# Reshaping a nanobody against an alcohol dehydrogenase-like domain

The surface this binder covers is built largely from loops, with a few strand residues and a short helix. It offers two phenylalanines, several prolines and a scattering of charged side chains. It belongs to an alcohol dehydrogenase-like N-terminal domain-containing protein from Actinomycetes, and the sequence here may be just one domain of that protein. All structures and binding changes described are computational predictions, with nothing measured at the bench.

Target sequence: MRSVRYHRYGGPEVLRIEQVPEPEPGPGDLLVRAGAVGVTLPAVRKVRNEGEVTALPCTLGGEVAGRVIAVGAEVTDFAVGDRVVGLAFADAYADAVIVPTFTAGHVPDHVDFTHAVALVRSGQVAP

Starting nanobody (VHH, 121 residues): QVQLVESGGGLVQAGGSLRLSCAASGFTGEIILEHWYRQAPGKEREWVAAIPTGDGSTHYADSVKGRFTISRDNAKNTVYLQMNSLKPEDTAVYYCNVFTQLPGGGYRHYWGQGTQVTVSS

Co-folded model of the target and the binder:
């Protein structure tokens, strides 16, 4: 899969698209084919090394909306093909994204993924 | 060798408190997210709480919110679950789970052995 990574701190110019293995979801995780990913101030600051120190190379977390392509063994509230939105704590800027179910909600059929990400960022995602 | 060592379980009366610990060692990658799960007899394992390492935010299942507190001691590489106002329905084996990014860019979950919590009425 494609994944955005950086090997040094800086501005947007340090970001690279890399080919990496597709991750496997853990027991309580969704694997989501990303349709939209939020850009956040914490993500920008992390690339600039203005947040908590992390080892390089790094990935970015963020808000992700898309379709579920796999579920962990303990997932009961979601199924493959569901439209979802949630938080990834790593590798959100990738083709396939791990989203823990405790962050996840269903996206109604009439809401596009870009709008769903915007609602989660604002804290206005309705059940 | 990755090791997760859980401790602090036991028998307690309803309304009592326990503090669980999970000491992590032997990791070669980056710890992204730490969880507590639990499994009661005859039930499926359920998620209880999580703490990401990035921002230190805390997340809880509705059934434990306001009673349980997850925290992390970075110096000891240990995650805690403070359990207050315990109820008989909190009786379960409690598991630590650590989600890591490997140096090669993959991801892995590691599980502890579990610690028994029994709440008597």
């Amino acid at each position: 899969m494609r994944s955005v990574r950086y090997h040094r701190y800086g501005g947007p110019e340090v970001l690279r698209i890399e080919q990496v293995p597709e991750p496997e979801p853990g027991p309580g995780d969704l694997l989501v084919r990303a349709g939209a990913v939020g850009v956040t101030l914490p993500a920008v600051r992390k690339v600039r090394n203005e947040g908590e120190v992390t080892a390089l190379p790094c990935t970015l977390g963020g808000e992700v909306a898309g379709r579920v392509i796999a579920v962990g063994a303990e997932v009961t509230d979601f199924a493959v093909g569901d439209r979802v939105v949630g938080l990834a704590f790593a590798d959100a800027y990738a083709d396939a994204v791990i989203v823990p179910t405790f962050t996840a909600g269903h996206v109604p059929d009439h809401v596009d993924f870009t709008h769903a990400v915007a609602l989660v960022r604002s804290g206005q995602v309705a059940p | 060798q990755v090791q997760l060592v859980e401790s602090g379980g036991g028998l307690v009366q309803a309304g009592g408190s326990l503090r669980l610990s999970c000491a992590a060692s032997g990791f070669t990658g980056e710890i992204i997210l730490e969880h507590w799960y639990r499994q009661a007899p005859g039930k499926e394992r359920e998620w209880v709480a999580a703490i990401p390492t990035g921002d230190g935010s805390t997340h809880y299942a509705d059934s434990v919110k306001g009673r349980f507190t997850i925290s992390r001691d970075n110096a000891k590489n240990t995650v805690y679950l403070q359990m207050n106002s315990l109820k008989p329905e909190d009786t379960a084996v409690y598991y630590c789970n650590v989600f890591t990014q490997l140096p090669g860019g993959g991801y892995r979950h590691y599980w502890g052995q579990g610690t028994q919590v029994t709440v008597s009425s």

Numbering runs sequentially along each chain, without an antibody scheme. In the starting model, binder L33, H35, W47, A50 and H59 gather around target F102, while binder I32, L33 and P52 meet target F89. In CDR3, Y107 and H109 hydrogen-bond to target D91 and D29, respectively.

Every swap is in the binder. Each mutant is made from, and compared with, the template, meaning the best design so far.

## 1. H59Y

With H59Y in CDR2, the nanobody is predicted to bind more tightly. The histidine rests against target F102 alone, whereas the tyrosine reaches both F102 and F89. Its larger ring probably covers this aromatic patch more fully. As the only swap, it earns the credit, and the mutant becomes the template.

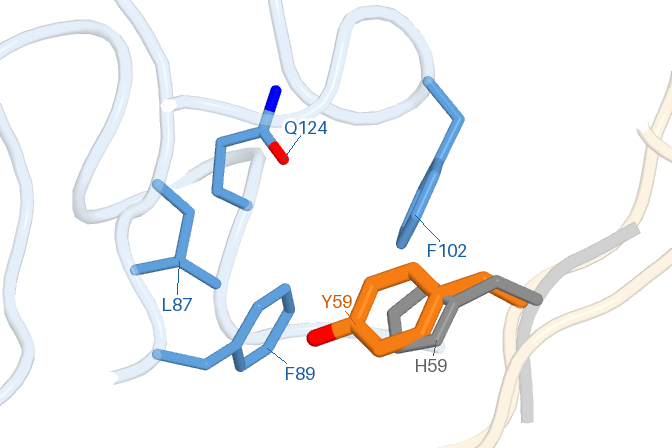
H59Y near target L87, F89, F102 and Q124, with the old side chain in gray, the new one in orange and target residues in blue. Each close-up shows one of several predicted models, with close polar atoms joined by dashes; the discussion ignores those that don't recur across predictions.

## 2. P52V, Y59H, L102P

Combining P52V and Y59H in CDR2 with L102P in CDR3 gives a large predicted loss. In the template, binder P52 and Y59 both lie against target F89, while binder L102 has no consistent partner. The mutant cannot be placed reliably, so its contacts are unknown. Returning to histidine presumably undoes the earlier gain, and removing one proline while adding another may also reshape both loops.

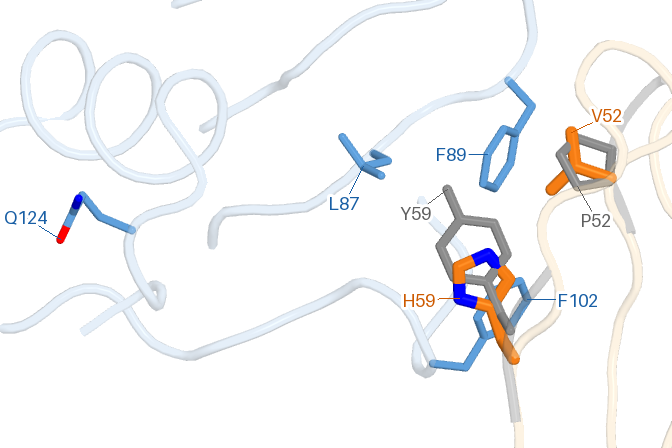
Y59H and P52V, shown with target L87, F89, F102 and Q124.

## 3. E30G, Y59N, Y107N

Predicted affinity decreases sharply with E30G, Y59N and Y107N, one swap in each CDR. Glycine gives up the glutamate's salt bridge to target K46 and its contact with T54. Binder N59 keeps target F102 but misses F89.

Binder Y107 lies against target A90, D91 and I98 and hydrogen-bonds to D91, whereas asparagine only grazes P23 and D91. The backbone hydrogen bond from binder G105 to target R5 also goes. The shorter side chains seem unable to span the same gaps, though their shares of the loss cannot be separated.

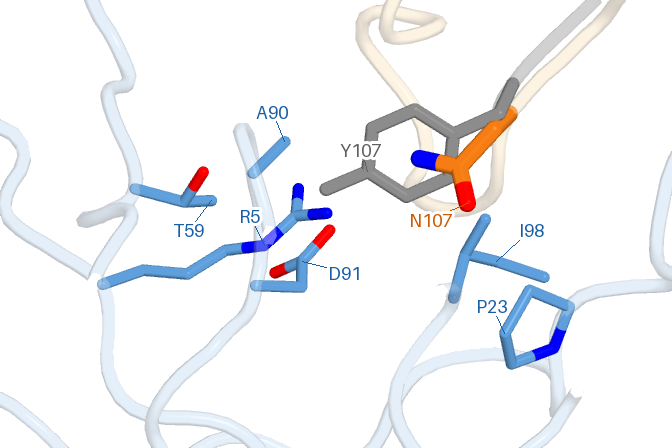
Y107N among target R5, P23, T59, A90, D91 and I98.

## 4. H35T, G54Q, G104V

The swaps H35T, G54Q and G104V leave predicted binding about the same. In CDR2, Q54 settles against target K46 and T54, where glycine only brushes E52. In CDR1, however, T35 loses the histidine's contact with target F102. In CDR3, V104 drops a faint contact with target R5, and neighboring G105 loses its hydrogen bond to that arginine. Gains and losses plausibly cancel, and the template stays.

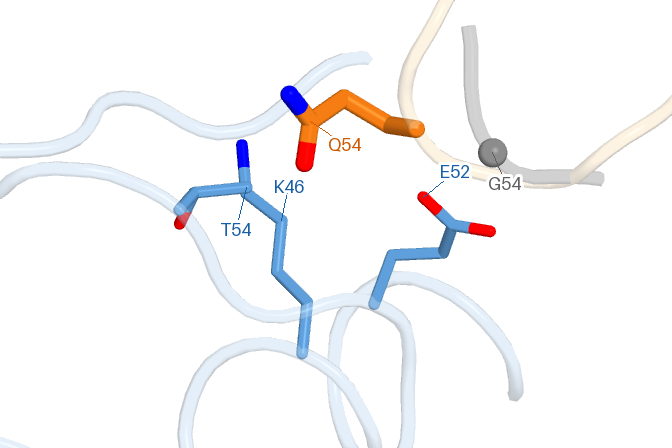
G54Q beside target K46, E52 and T54.

## 5. E30Y, L33F, A50Y

The mutant carrying E30Y and L33F in CDR1 and A50Y in CDR2 is predicted to bind far more weakly. In the template, binder E30 pairs with target K46, and binder L33 and A50 both touch target F102. No dependable arrangement emerges for the mutant. A tyrosine in place of the small alanine could crowd the space around that phenylalanine, but this is conjecture.

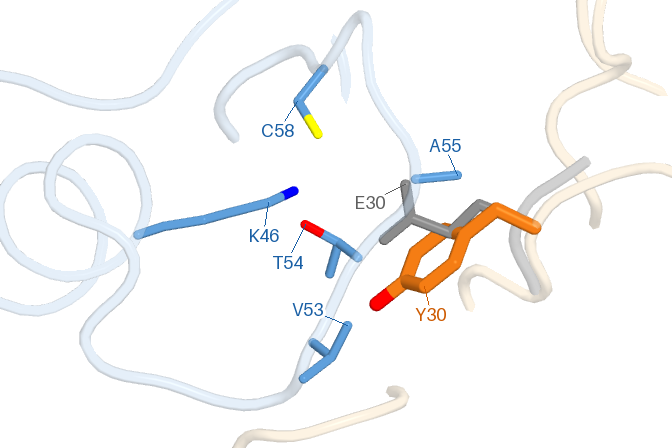
E30Y laid onto the template's pose, with target K46, V53, T54, A55 and C58.

## 6. L33Y, Q101R, G105W

For L33Y in CDR1 with Q101R and G105W in CDR3, the predicted effect is positive. Binder Y33 keeps the leucine's contacts with target F89 and F102, adds P100 and hydrogen-bonds to D29. Tyrosine suits a spot where nonpolar surface borders a carboxylate.

Binder Q101 only skims target R5 and T59. Arginine rests on T59 and forms a salt bridge with target D91, although it also comes near the like charge of R5. Binder W105 trades the glycine's backbone bond to R5 for broad contact with target M1, V20, P21, P23 and D91, plus a hydrogen bond to the P21 backbone. That mostly nonpolar patch is a natural match for an indole ring.

Elsewhere, binder Y37 gains target E74, binder Y59 gains target T103, and the backbone of binder G104 takes over the bond to R5. Binder E30 and I32 lose target T54 and A90, respectively, and framework R45 loses its salt bridge to E74. No single swap can be credited, and all three enter the template.

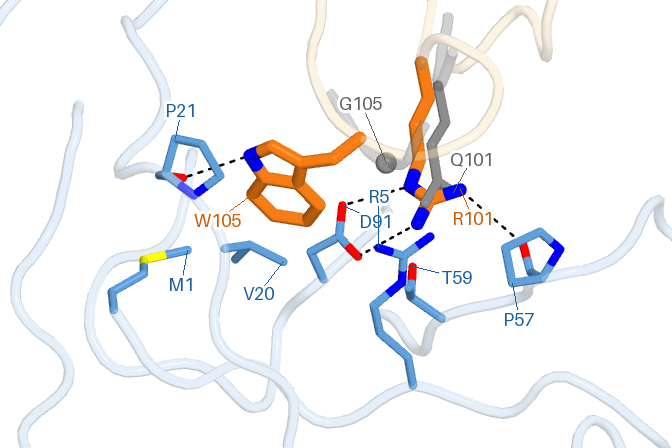
G105W and Q101R with target M1, R5, V20, P21, P57, T59 and D91.

## 7. Y33N, Y59F, R101N

A large predicted loss follows from Y33N, Y59F and R101N. The mutant's position on the target is too uncertain to read contacts from. Asparagine lacks the ring that binder Y33 sets against target F89, P100 and F102, and also the charge that binder R101 offers target D91. These look like bigger changes than removing the hydroxyl at binder position 59, but none is tested alone.

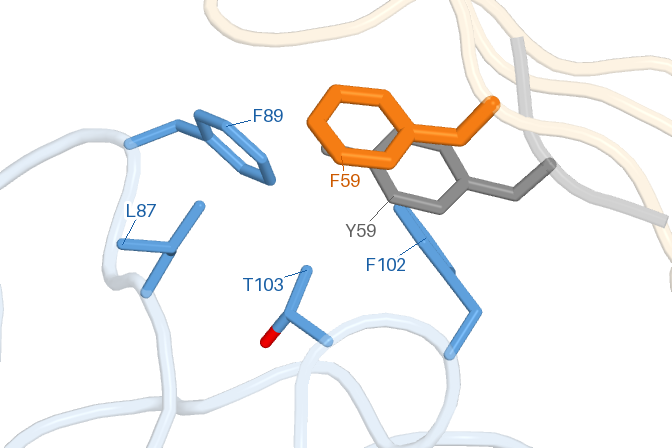
Y59F next to target L87, F89, F102 and T103.

## 8. Y59H, R101T, G104H

With Y59H, R101T and G104H, predicted affinity decreases greatly. In the template, these positions supply contact with target F102 and T103, the salt bridge to D91 and the backbone bond to R5. The mutant yields no trustworthy complex. Histidine is already the less favored residue at binder position 59, and threonine cannot form a salt bridge, so both may contribute. The part played by G104H is unresolved here.

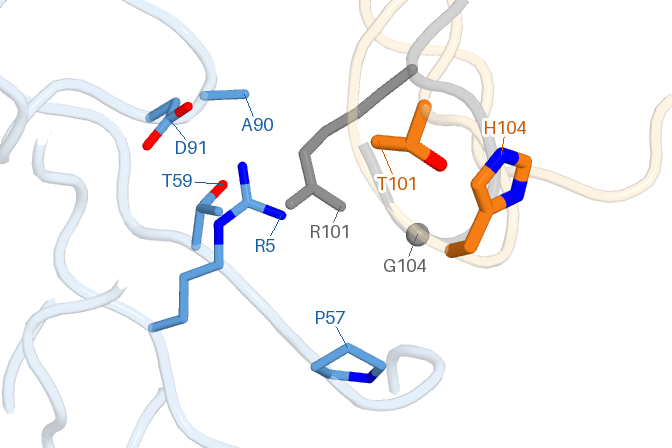
R101T and G104H near target R5, P57, T59, A90 and D91.

## 9. H35I, Y59L, W105I

Swapping three rings for aliphatic side chains, through H35I, Y59L and W105I, has a negative predicted effect. Binder I35 and L59 still touch target F102, though L59 misses T103. Binder I105 makes no lasting contact, vacating the tryptophan's patch around target P21.

Binder R101 also loses its salt bridge to target D91, and binder Y37 leaves target E74. New contacts from binder I32 and Y107 to target A90 apparently do not compensate, which suggests that hydrophobicity cannot stand in for reach and shape.

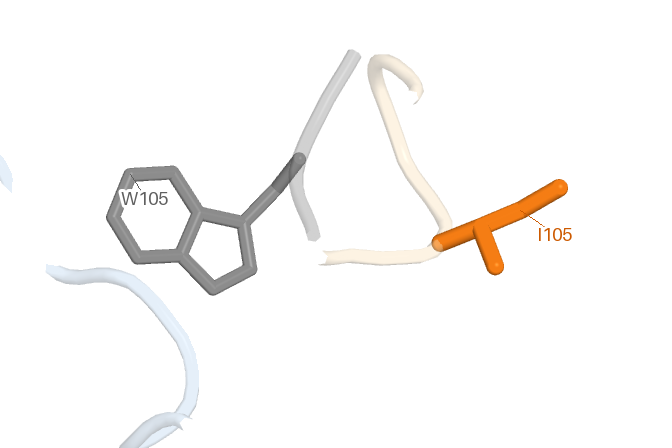
W105I with the old binder laid onto the new pose, where no target residue is close enough to be drawn.

## 10. Y33F, P52M, R101K

Together, Y33F, P52M and R101K are predicted to make the nanobody bind much more weakly. With no reliable placement, any explanation rests on the template's contacts. Phenylalanine has no hydroxyl to offer target D29, methionine replaces a rigid proline beside target F89, and lysine keeps the charge facing target D91 but changes its geometry. Any of these could matter, even though two of the swaps look conservative.

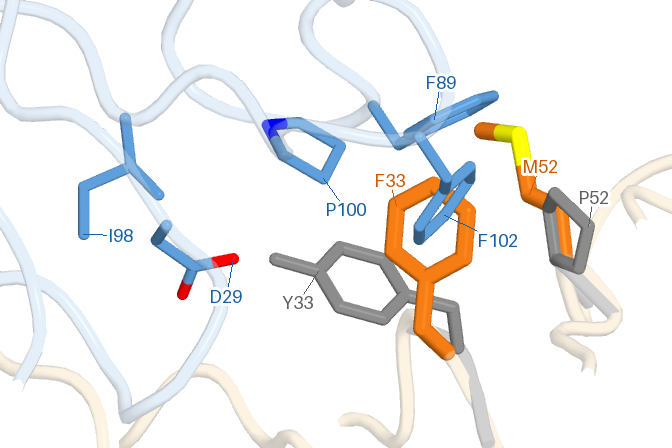
Y33F and P52M laid onto the template's pose, with target D29, F89, I98, P100 and F102.

## 11. E30Y, H35W, G104H

Predicted affinity increases with E30Y and H35W in CDR1 and G104H in CDR3. Binder W35 keeps the histidine's contact with target F102 and extends to G28 and P100. Binder Y30 lightly brushes target T54, T59 and A90, replacing a glutamate that by now has no regular partner. Binder H104 preserves the backbone bond to target R5. Framework W111 gains target E74, while binder R101 sits less snugly on target D91 but retains the salt bridge.

The wider tryptophan ring is the most visible explanation, though it is not isolated. E30Y and G104H also appear in mutants 5 and 8, so a poor combination need not rule out each of its members. All three swaps join the template.

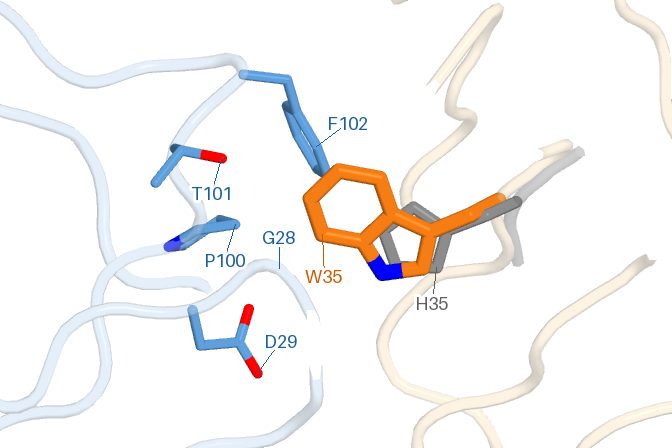
H35W with target G28, D29, P100, T101 and F102.

## 12. I32T, F99M, W105Q

The combination of I32T in CDR1 with F99M and W105Q in CDR3 brings a predicted loss. Threonine gives up the isoleucine's contact with target F89. Binder F99 lies against target G26 and I98, whereas methionine only grazes G26 and D29. Binder Q105 holds none of the tryptophan's contacts, and binder H104 loses its bond to target R5. As with isoleucine in mutant 9, a smaller residue at binder position 105 leaves the patch uncovered, which probably contributes.

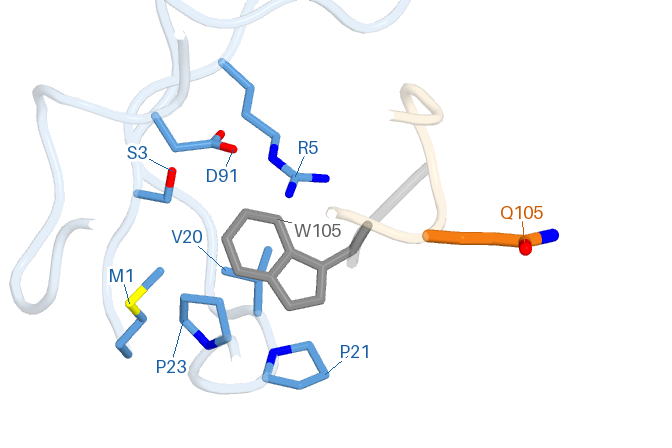
W105Q with target M1, S3, R5, V20, P21, P23 and D91.

## 13. H104N, W105L, Y107N

Three CDR3 swaps, H104N, W105L and Y107N, have a strongly negative predicted effect. Binder N104 barely reaches target R5, and the backbone bond is gone. Binder L105 touches target R5 and P57 instead of the tryptophan's patch. Binder N107 loses the hydrogen bond to target D91 and only skims P23 and I98.

Binder H109 picks up target G26 and a hydrogen bond to D29, but binder F99 and W111 lose target G26 and E74, respectively. The loop appears to sit differently without its two large rings.

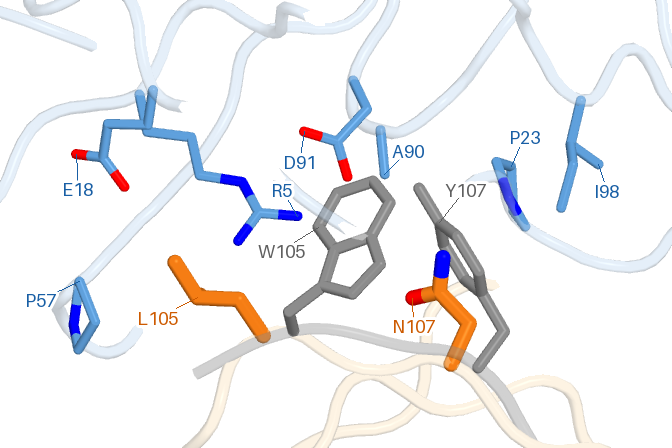
W105L and Y107N among target R5, E18, P23, P57, A90, D91 and I98.

## 14. Y33L, W35F, N97S

The nanobody with Y33L and W35F in CDR1 and N97S in CDR3 is predicted to bind far more weakly. In the template, binder Y33 and W35 share target P100 and F102, while binder N97 hardly touches target P27. The mutant's contacts cannot be assigned with confidence. Leucine cannot reproduce a side-chain hydrogen bond to target D29, and phenylalanine covers less area than tryptophan, so the CDR1 pair is the likelier cause.

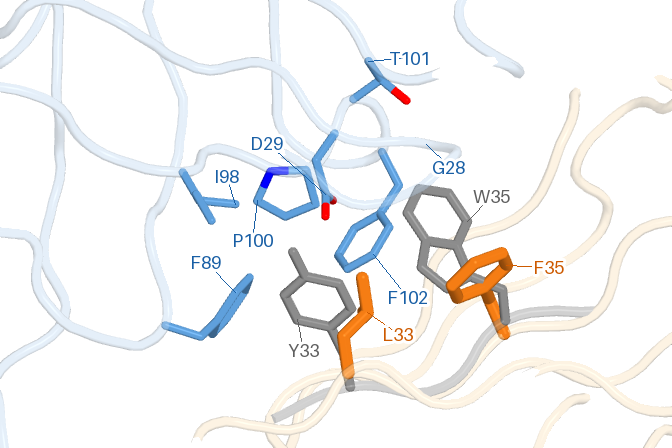
Y33L and W35F laid onto the template's pose, with target G28, D29, F89, I98, P100, T101 and F102.

## 15. Y59F, F99L, Y107K

Predicted affinity decreases steeply with Y59F, F99L and Y107K. In the template, binder Y59 meets target F102 and T103, and binder F99 and Y107 both lean on target I98. No credible binding position is found for the mutant. Lysine could in principle pair with target D91, but it lacks the flat ring that lets tyrosine pack and hydrogen-bond at once. Its individual effect remains uncertain.

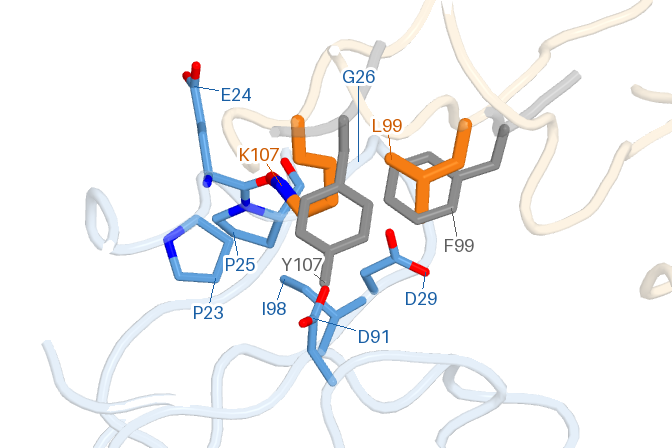
Y107K and F99L with target P23, E24, P25, G26, D29, D91 and I98.

## 16. Y30G, Y33W, Y59I

Replacing three tyrosines through Y30G, Y33W and Y59I produces a large predicted loss. Binder Y30 makes only light contacts in the template, whereas Y33 and Y59 both press against target F102. The mutant's complex is too uncertain to explain the result. Tryptophan may fit poorly where tyrosine bonds to target D29, and isoleucine may cover less of the helix than a ring does.

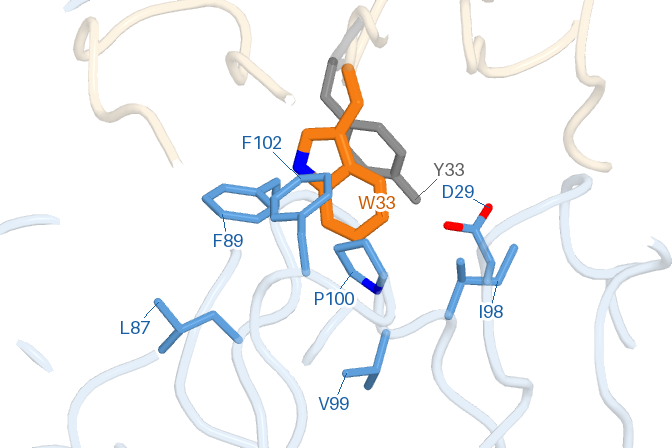
Y33W laid onto the template's pose, with target D29, L87, F89, I98, V99, P100 and F102.

## The final design and what this target wants

The best design is mutant 11, which carries E30Y, L33Y, H35W, H59Y, Q101R, G104H and G105W. It is predicted to bind far more tightly than the starting nanobody, with moderate confidence in the modelled interface.

Final sequence: QVQLVESGGGLVQAGGSLRLSCAASGFTGYIIYEWWYRQAPGKEREWVAAIPTGDGSTYYADSVKGRFTISRDNAKNTVYLQMNSLKPEDTAVYYCNVFTRLPHWGYRHYWGQGTQVTVSS

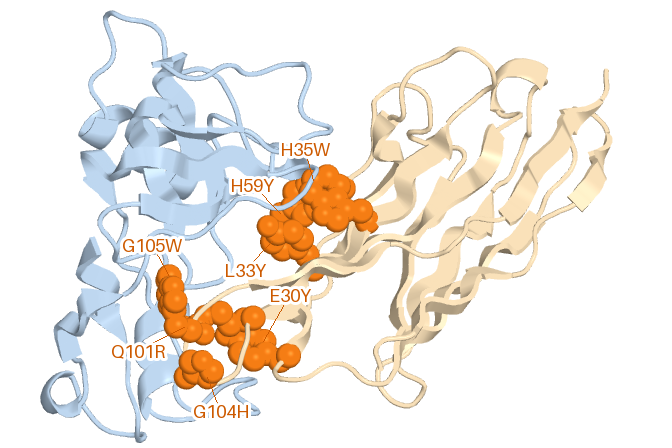
The whole final complex, with the target in pale blue, the binder in pale orange and side chains that differ from the start as orange spheres.

The predictions favor aromatic side chains around target F102: tyrosine at binder position 33, where it also bonds to target D29, tryptophan at 35 and tyrosine at 59. Binder W47 and A50 complete this cluster, while I32 and P52 cover target F89. Only the preference for tyrosine over histidine at 59 rests on a single swap, and the others are inferred from combinations.

In CDR3, the predictions favor tryptophan at 105 for the target's M1, V20, P21 and P23 patch. They also favor arginine at 101 and tyrosine at 107 as partners for target D91, and phenylalanine at 99 against target G26 and I98. Binder position 104 bonds to target R5 through its backbone, as either glycine or histidine. Framework Y37, R45 and W111 meet target E74.

The predictions disfavor combinations that replace the rings at binder positions 33, 59, 105 and 107 with smaller polar or aliphatic residues. Bulk alone is not enough either, since mutants containing A50Y or Y33W show large predicted losses. This surface appears to prefer rings that fit its nonpolar patches, with polar groups placed to meet its aspartates D29 and D91.